# An antibody Fv against a lipocalin-like protein

The starting design is an antibody Fv whose loops rest on strands, loops and a short helix of a lipocalin-like domain-containing protein from Bacteroidota. Every structure is computed, and each verdict on binding comes from a predicted score for the interface, not from measurement.

Target: MDVQNISGSYVYRSLLNSPYLGEDFYKLKFGEGLMTITQQENGDFTGDFDMGDNYLMTLEGTVYNDGTNTNFKMRAIGVDTTPTKGWIYDYQGIVVPDWPNGIDQILTVVGSVIRVVDHGISKAGVTATFYMVYRG

Starting design: VH: EVQLQQSGAELVKAGASVKLSCPASGLSYTFYSMHWVKQRPEQGLEWIGRIDMKYGDTKFDPKFQGKATITADTSSNTAYLQLSSLTSEDTAVYYCAREDDNALLYWGQGTTLTVSS VL: DIQMTQSSSSFSVSLGDRVTITCKATEDIGTRLAWYQQKPGSAPRLLISGASNLATGVPSRFSGSGSGKDYTLSITSLQTEDVATYYCQQARGAVDTFGGGTKLEIK

This is the structural model for those sequences.
């Protein structure tokens, strides 16, 4: 079956989910960087996540159409030769549908990310909201 | 290994200004905040403020607005604390601390500032 | 701004005791609370983040709990190296205020 091709480079950002409106916005930053996705015809993909400063992760995942949405699932794994060694993050979300009357619409993936394992004082199980915005 | 190697002790006259430095080594990542904390002799910890090391956004405790300026040099991974119009109340140890996951995980050794009349 | 109150400024304790240090916020801080240990002449050391998450290398006799406005640090089976001042700090507001500190003294 045909799945939307999401190959390309994306600006990635994620924010912690806080119900406290008074919380300082910059404290919500969870991650940022550039993701590059290379997708096969069956929807499976690989990629790279470059957070700058030699913080690198490899990506693997899949997109699939469930009849309503193009679903997105991904795992990021730290690169052993960088400070991200041992990091694991899981992603789930959707490719954002186009609006019929939208202006300057850009291919975007949105969803939830979870820290799978502890690293440093960063605890497994913490979740955030992410988006990926296509840039080429 | 992350290290915050703060500048050495300072003896400065009242009314002058001073700039303290906090170069970070062992970690090149700039997606974090550096905090500054004051501790007067035999007193508790006072949060001065923080700077986002990548984007330069700052926040201060209101009691230090006008007294303290926090800057960063992202290329050298160094944060600075400048204190103006020094008085005897500014005599303290000043710590820098690097935030990790909303907690101050890495601390410098502290810089002792003595303000003389 | 959110203020943090540690109700006791000092405790006189014995080795092996269970010690409980409390910290109260003026607003709900959503478990965005850290505990620090400071020994004389040294920088503070992170013990607990997120109200209950033990930092790497901190002995398991330390634990943290609490929610909303009320938080505690517990030390079971107090050791001589635990003689220090303990500070809480909230990290939810724009201003990351510390508590006034609680000093432990062994009698």
């Amino acid at each position: 079956m045909d799945v939307q091709n999401i190959s390309g480079s994306y600006v990635y950002r994620s924010l912690l989910n806080s119900p406290y409106l008074g919380e300082d916005f910059y404290k919500l930053k969870f991650g940022e960087g550039l993701m590059t996705i290379t997708q096969q015809e069956n929807g499976d993909f690989t990629g790279d996540f470059d957070m700058g400063d030699n913080y690198l992760m490899t990506l693997e995942g899949t997109v699939y159409n469930d009849g309503t949405n193009t679903n997105f699932k991904m795992r990021a794994i730290g690169v052993d030769t960088t400070p991200t060694k041992g990091w694991i993050y899981d992603y789930q979300g959707i490719v954002v549908p186009d609006w019929p009357n939208g202006i300057d619409q850009i291919l975007t993936v949105v969803g939830s990310v979870i820290r799978v394992v502890d690293h440093g004082i960063s605890k497994a199980g913490v979740t955030a909201t992410f988006y990926m915005v296509y840039r080429g | 290994e992350v290290q915050l190697q703060q500048s050495g002790a300072e003896l400065v006259k009242a009314g002058a200004s001073v700039k303290l430095s906090c170069p970070a080594s062992g970690l090149s990542y700039t997606f974090y905040s550096m905090h500054w904390v004051k501790q007067r002799p035999e007193q508790g910890l006072e949060w001065i403020g923080r700077i986002d090391m990548k984007y330069g956004d700052t926040k201060f405790d209101p009691k230090f607005q006008g007294k303290a300026t926090i800057t960063a040099d992202t290329s050298s991974n160094t944060a600075y604390l400048q204190l103006s119009s020094l008085t005897s109340e500014d005599t303290a140890v000043y710590y820098c601390a690097r935030e990790d996951d909303n907690a101050l995980l890495y601390w410098g050794q502290g810089t002792t500032l003595t303000v003389s009349s | 701004d959110i203020q943090m109150t540690q109700s006791s400024s000092s405790f006189s304790v014995s080795l092996g005791d269970r010690v409980t240090i409390t910290c109260k916020a003026t607003e709900d801080i959503g478990t965005r609370l850290a505990w620090y240990q400071q020994k004389p002449g040294s920088a503070p050391r992170l013990l607990i983040s997120g109200a209950s998450n033990l930092a790497t290398g901190v002995p398991s006799r330390f634990s943290g709990s609490g929610s909303g406005k009320d938080y505690t640090l517990s030390i079971t089976s107090l050791q001589t190296e635990d003689v220090a001042t303990y500070y809480c700090q909230q990290a939810r507001g724009a201003v990351d205020t510390f508590g006034g500190g609680t000093k432990l003294e062994i009698k």

Numbering is sequential along each chain. Binder residues are labelled heavy-chain or light-chain, and all others belong to the target.

CDR-H1 lies against the target's Met51, Asp53 and Tyr55, while CDR-H2 forms salt bridges with Asp24, Lys29 and Glu32. CDR-H3 reaches Ile121, and the light chain meets Tyr20, Glu23 and Lys27. This design is the first lead.

## Round 1

Q: Heavy-chain phenylalanine 31 (CDR-H1) goes to leucine and aspartate 100 (CDR-H3) to glycine, with light-chain serine 49 (framework) to lysine and glycine 93 (CDR-L3) to histidine. The phenylalanine lies along the target's Lys29 to Glu32, the aspartate and serine graze Ile121, and the glycine backbone hydrogen-bonds to Lys27. What happens?

A: The variant is a far poorer predicted binder. No reliable complex emerges, so no single substitution can be blamed.

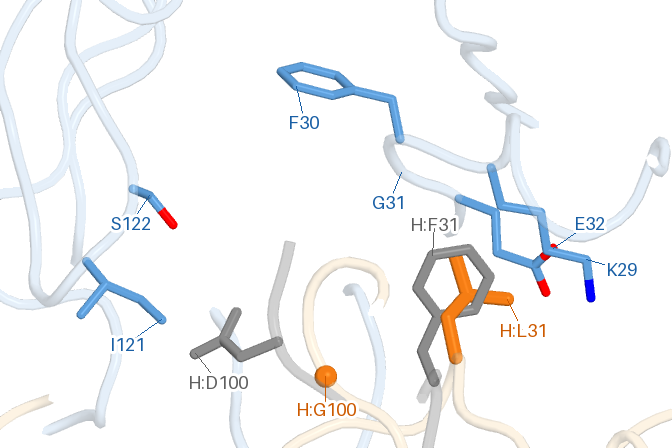
Heavy-chain phenylalanine 31 to leucine and aspartate 100 to glycine near target Lys29 to Glu32 and Ile121, with old side chains gray, new ones orange and target residues blue. Throughout, dashed lines are the polar contacts of just the one model drawn; some don't hold up in repeat predictions, and the text doesn't count them.

## Round 2

Q: Heavy-chain Asn102 (CDR-H3) just brushes the target's Leu16 and Lys27. What does asparagine 102 to phenylalanine do?

A: The score hardly moves, and the lead stays. The ring packs against both residues, but that alone appears insufficient.

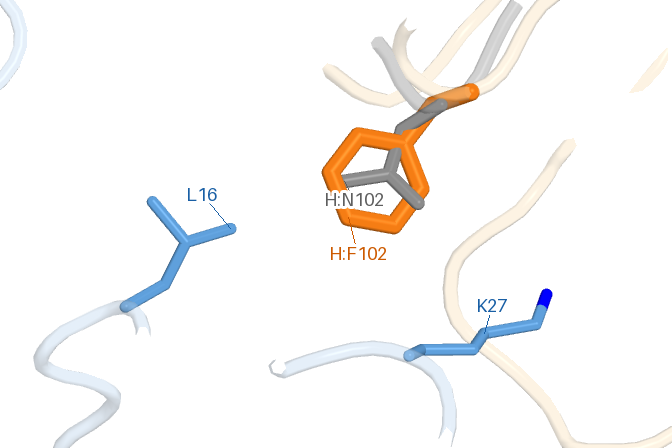
Heavy-chain asparagine 102 to phenylalanine beside target Leu16 and Lys27.

## Round 3

Q: Light-chain Arg32 (CDR-L1) forms a salt bridge with the target's Glu23, and light-chain Ser49 skims Ile121. How do arginine 32 to histidine and serine 49 to lysine fare?

A: The pair is far inferior by the score, with no dependable placement on the target. Losing the salt bridge may hurt, as may a charge beside nonpolar Ile121, a feature shared with round 1.

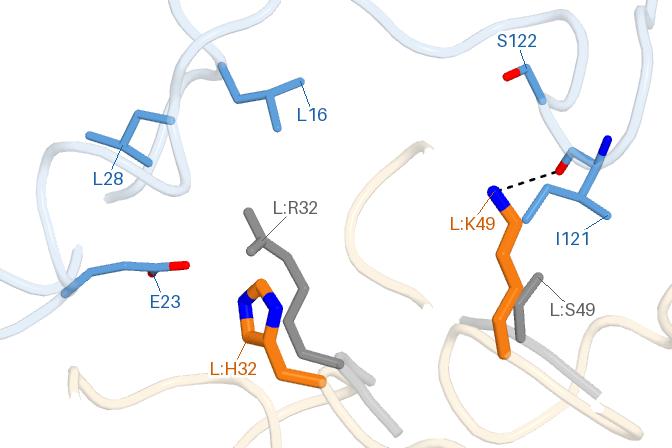
Light-chain arginine 32 to histidine and serine 49 to lysine near target Glu23 and Ile121.

## Round 4

Q: Heavy-chain Leu105 (CDR-H3) rests against the target's Ile121. What follows from leucine 105 to arginine?

A: Predicted binding is much poorer, and the binder's position becomes uncertain. A long, charged side chain probably cannot replace leucine in this hydrophobic contact.

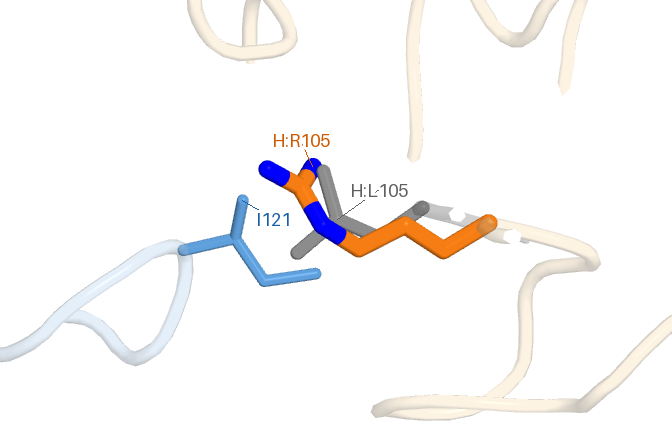
Heavy-chain leucine 105 to arginine beside target Ile121.

## Round 5

Q: Heavy-chain serine 28 (CDR-H1) goes to glycine, aspartate 100 to isoleucine and asparagine 102 to phenylalanine, with light-chain alanine 91 (CDR-L3) to glycine. The first three lightly touch the target's Asp53, Ile121, and Leu16 and Lys27, respectively, while the alanine backbone bonds to Lys27. What results?

A: This design is superior by the score and becomes the current lead. Heavy-chain Ile100 packs against Ile121, Phe102 against Leu16 and Lys27, and Gly28 grazes Asp53 and Tyr55. Light-chain Gly91 keeps the backbone bond. Added hydrophobic contact may help, but the phenylalanine alone made no clear difference, and the others are not tested singly.

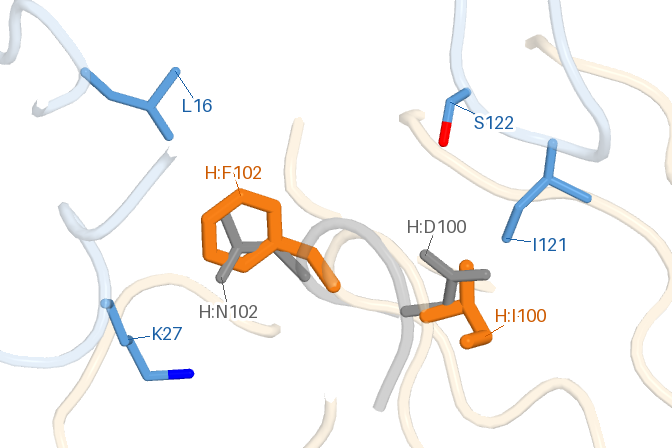
Heavy-chain asparagine 102 to phenylalanine and aspartate 100 to isoleucine near target Leu16, Lys27 and Ile121.

## Round 6

Q: Light-chain Asn53 (CDR-L2) leans on the target's Lys123. What about asparagine 53 to serine?

A: Predicted binding is essentially unchanged, so the substitution is dropped. Serine also reaches Lys123, suggesting that either small polar residue serves.

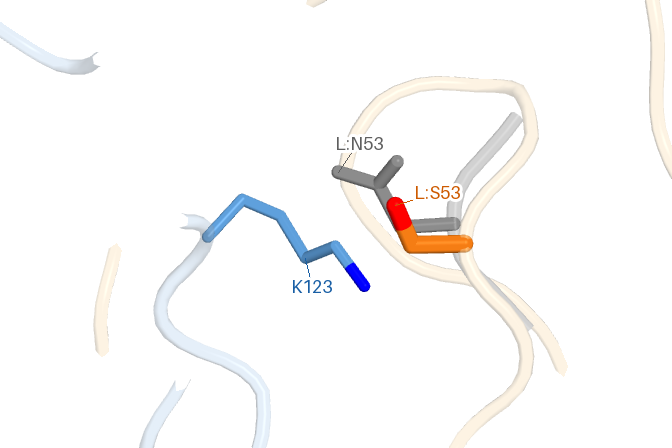
Light-chain asparagine 53 to serine beside target Lys123.

## Round 7

Q: Heavy-chain Ser33 (CDR-H1) has no consistent target contact, and heavy-chain Asp101 (CDR-H3) sits against Ser122. What comes of serine 33 to aspartate with aspartate 101 to glutamate?

A: The variant scores level with the current lead, which stays. Heavy-chain Asp33 finds no lasting partner, while Glu101 pairs with the target's Arg115, hydrogen-bonds to Ser122 and touches Ile121. Heavy-chain Thr30 loses some contact with Asp53, possibly offsetting these additions.

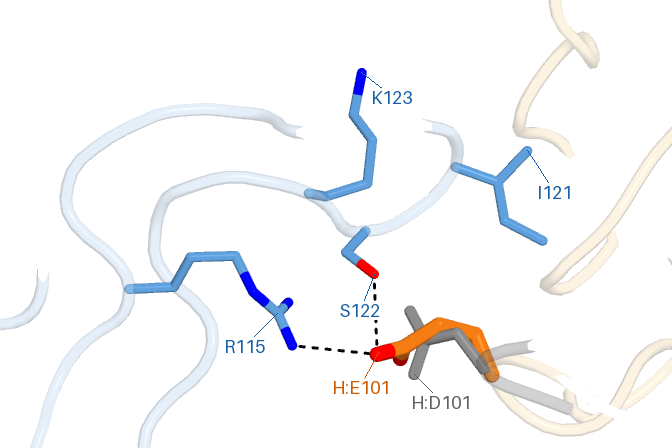
Heavy-chain aspartate 101 to glutamate near target Arg115, Ile121 and Ser122.

## Round 8

Q: Heavy-chain Tyr29 (CDR-H1) packs against the target's Asp53 and bonds to it through its backbone. What is the effect of tyrosine 29 to phenylalanine?

A: The result is a far better predicted binder and takes over as the current lead. The backbone bond survives. Nearby, the heavy-chain Gly28 backbone now bonds to the target's Tyr55, heavy-chain Tyr32 packs against that same ring, and heavy-chain Phe31 reaches Trp87. Removing the hydroxyl seems to let the whole loop settle more closely.

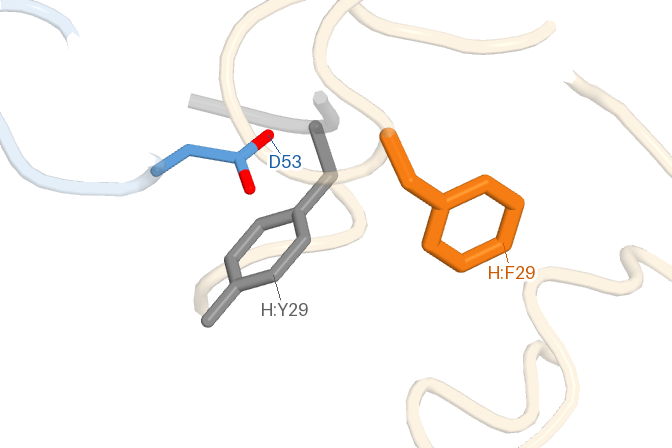
Heavy-chain tyrosine 29 to phenylalanine beside target Asp53.

## Round 9

Q: In the current lead, heavy-chain Asp101 forms a salt bridge with the target's Arg115 and a hydrogen bond with Ser122. What does aspartate 101 to glutamate do alone?

A: The score barely shifts, and aspartate stays. Glutamate keeps both interactions and adds contact with Ile121, so the two acids look interchangeable.

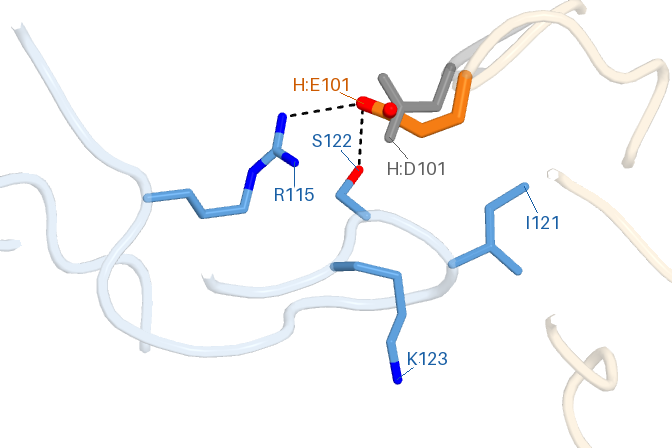
Heavy-chain aspartate 101 to glutamate with target Arg115, Ile121 and Ser122.

## Round 10

Q: Heavy-chain Met53 (CDR-H2) makes no regular target contact, and the light-chain Gly91 backbone bonds to Lys27. How do methionine 53 to isoleucine and glycine 91 to tyrosine fare?

A: Together they give a better predicted binder, and both are carried forward. Heavy-chain Ile53 still has no steady partner, and light-chain Tyr91 keeps the backbone bond. The new contacts arise elsewhere: heavy-chain Glu99 hydrogen-bonds to the target's Tyr26, and heavy-chain Phe102 packs against it. Either substitution might be repositioning CDR-H3 indirectly.

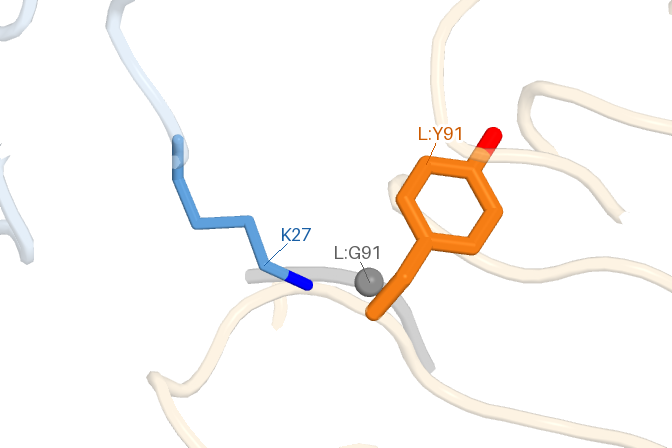
Light-chain glycine 91 to tyrosine beside target Lys27.

## Round 11

Q: In CDR-L2, light-chain Ala55 grazes the target's Ile121 and light-chain Thr56 grazes Gly120. What happens with alanine 55 to isoleucine and threonine 56 to arginine?

A: The score is comparable, leaving the current lead in place. The isoleucine packs against Ile121, while the arginine holds no stable contact. This patch may already be adequately covered.

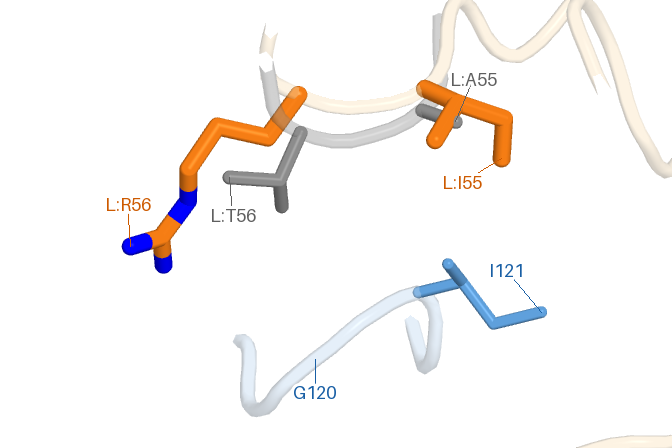
Light-chain alanine 55 to isoleucine and threonine 56 to arginine near target Gly120 and Ile121.

## Round 12

Q: Heavy-chain Phe31 now nestles against the target's Met51, Tyr55 and Trp87, with a backbone bond to Asp53. What does phenylalanine 31 to methionine bring?

A: Predicted binding stays about the same, and phenylalanine is retained. Methionine packs against Met51, Asp53 and Tyr55, though not Trp87. A large nonpolar side chain apparently serves here without a ring.

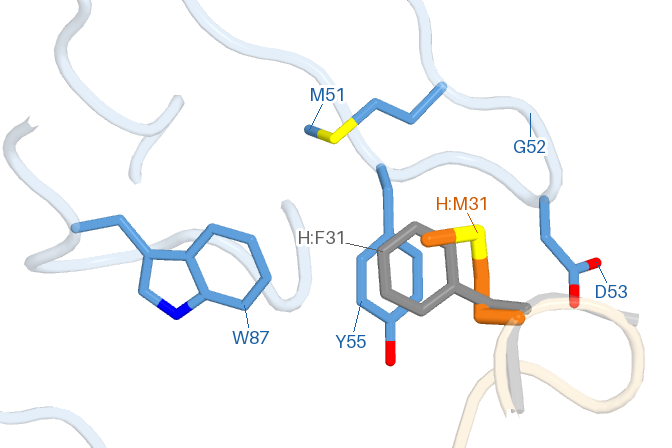
Heavy-chain phenylalanine 31 to methionine among target Met51, Asp53, Tyr55 and Trp87.

## Round 13

Q: Heavy-chain phenylalanine 31 goes to glycine, glutamate 99 (CDR-H3) to glutamine and aspartate 101 to tyrosine, with light-chain serine 49 to asparagine. The old residues meet, in turn, the target's Met51, Tyr55 and Trp87 patch, Tyr26, Ser122 and, faintly, Ile121. What is the outcome?

A: By the score, this variant is greatly inferior, and it has no trustworthy bound arrangement. Stripping away the phenylalanine's packing is a plausible cause, but any of the four could contribute.

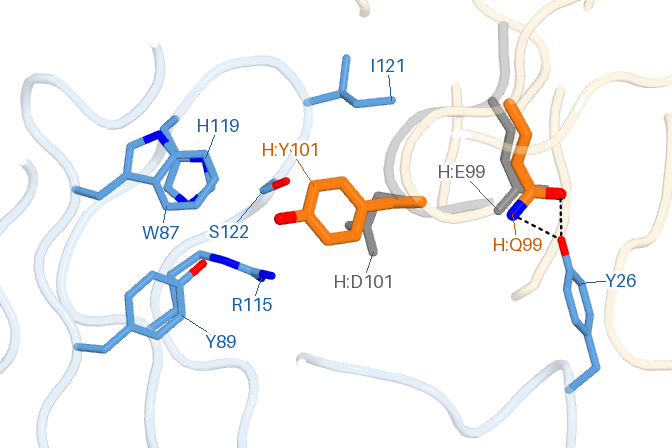
Heavy-chain aspartate 101 to tyrosine and glutamate 99 to glutamine near target Tyr26, Arg115 and Ser122.

## Round 14

Q: Heavy-chain leucine 27 (CDR-H1) goes to serine, threonine 30 (CDR-H1) to arginine, aspartate 101 to valine and phenylalanine 102 to glutamine. The leucine brushes the target's Tyr55, the threonine hydrogen-bonds to Asp53, the aspartate touches Ser122, and the phenylalanine covers Leu16, Tyr26 and Lys27. How does this compare?

A: It is a much poorer predicted binder. Heavy-chain Arg30 loses the bonds to Asp53, which heavy-chain Ser27 only skims. Heavy-chain Gln102 bonds to the Lys27 backbone but gives up Leu16 and Tyr26, while heavy-chain Val101 packs against Ile121 and Ser122. The losses in both loops probably outweigh the new contacts.

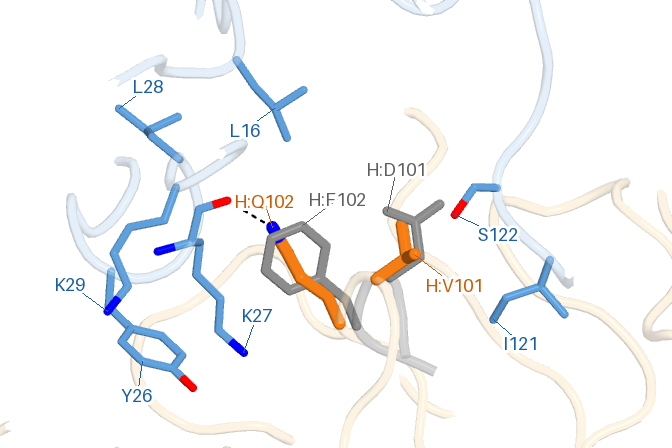
Heavy-chain phenylalanine 102 to glutamine and aspartate 101 to valine near target Leu16, Tyr26, Lys27 and Ser122.

## Round 15

Q: The heavy-chain Gly28 backbone bonds to the target's Tyr55, and heavy-chain Asp101 touches Ser122. What follows from glycine 28 to serine with aspartate 101 to glutamate?

A: The score shows no real difference, so neither is kept. The serine bonds to Asp53 and packs against Tyr55, and the glutamate again engages Arg115 and Ser122. Heavy-chain Phe29 and Thr30 lose their backbone bonds to Asp53, so the changes may cancel.

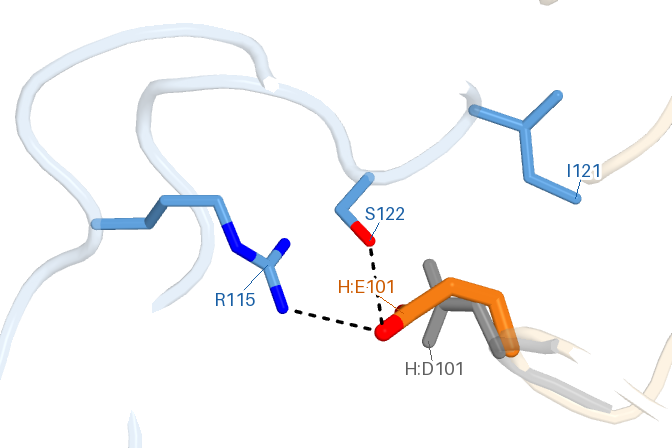
Heavy-chain aspartate 101 to glutamate near target Arg115, Ile121 and Ser122.

## What this target wants

The best design comes from round 10 and is a far better predicted binder than the start, with a confidently modelled interface. It carries heavy-chain Gly28, Phe29, Ile53, Ile100 and Phe102, plus light-chain Tyr91.

Final design: VH: EVQLQQSGAELVKAGASVKLSCPASGLGFTFYSMHWVKQRPEQGLEWIGRIDIKYGDTKFDPKFQGKATITADTSSNTAYLQLSSLTSEDTAVYYCAREIDFALLYWGQGTTLTVSS VL: DIQMTQSSSSFSVSLGDRVTITCKATEDIGTRLAWYQQKPGSAPRLLISGASNLATGVPSRFSGSGSGKDYTLSITSLQTEDVATYYCQQYRGAVDTFGGGTKLEIK

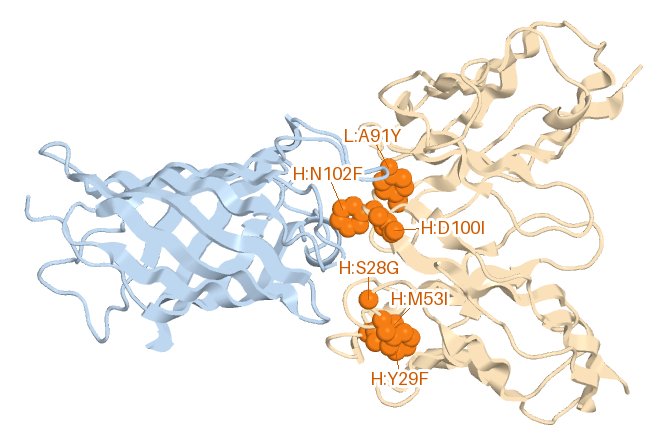
The final complex, with the target pale blue, the binder pale orange and side chains that differ from the start as orange spheres.

The predictions favor a closely seated CDR-H1. Heavy-chain position 29 prefers phenylalanine to tyrosine, the clearest single gain. Heavy-chain Thr30 supplies hydrogen bonds to the target's Asp53, and heavy-chain position 31 suits phenylalanine or methionine against Met51 and Tyr55.

In CDR-H3, they favor hydrophobic side chains: heavy-chain Leu105 and probably Ile100 against the target's Ile121, and probably Phe102 against Leu16, Tyr26 and Lys27. Either acid serves at heavy-chain position 101.

The modelled interface also retains salt bridges from heavy-chain Arg50, Asp52 and Lys54 to the target's Asp24, Lys29 and Glu32, and from light-chain Arg92 and Asp96 to Glu23 and Lys27, though no round substitutes these residues.

The predictions argue against arginine at heavy-chain position 105. Less certainly, since these appear only in combinations, they discourage enlarging light-chain Ser49, replacing light-chain Arg32 or heavy-chain Thr30, and shrinking heavy-chain Phe31 to leucine or glycine.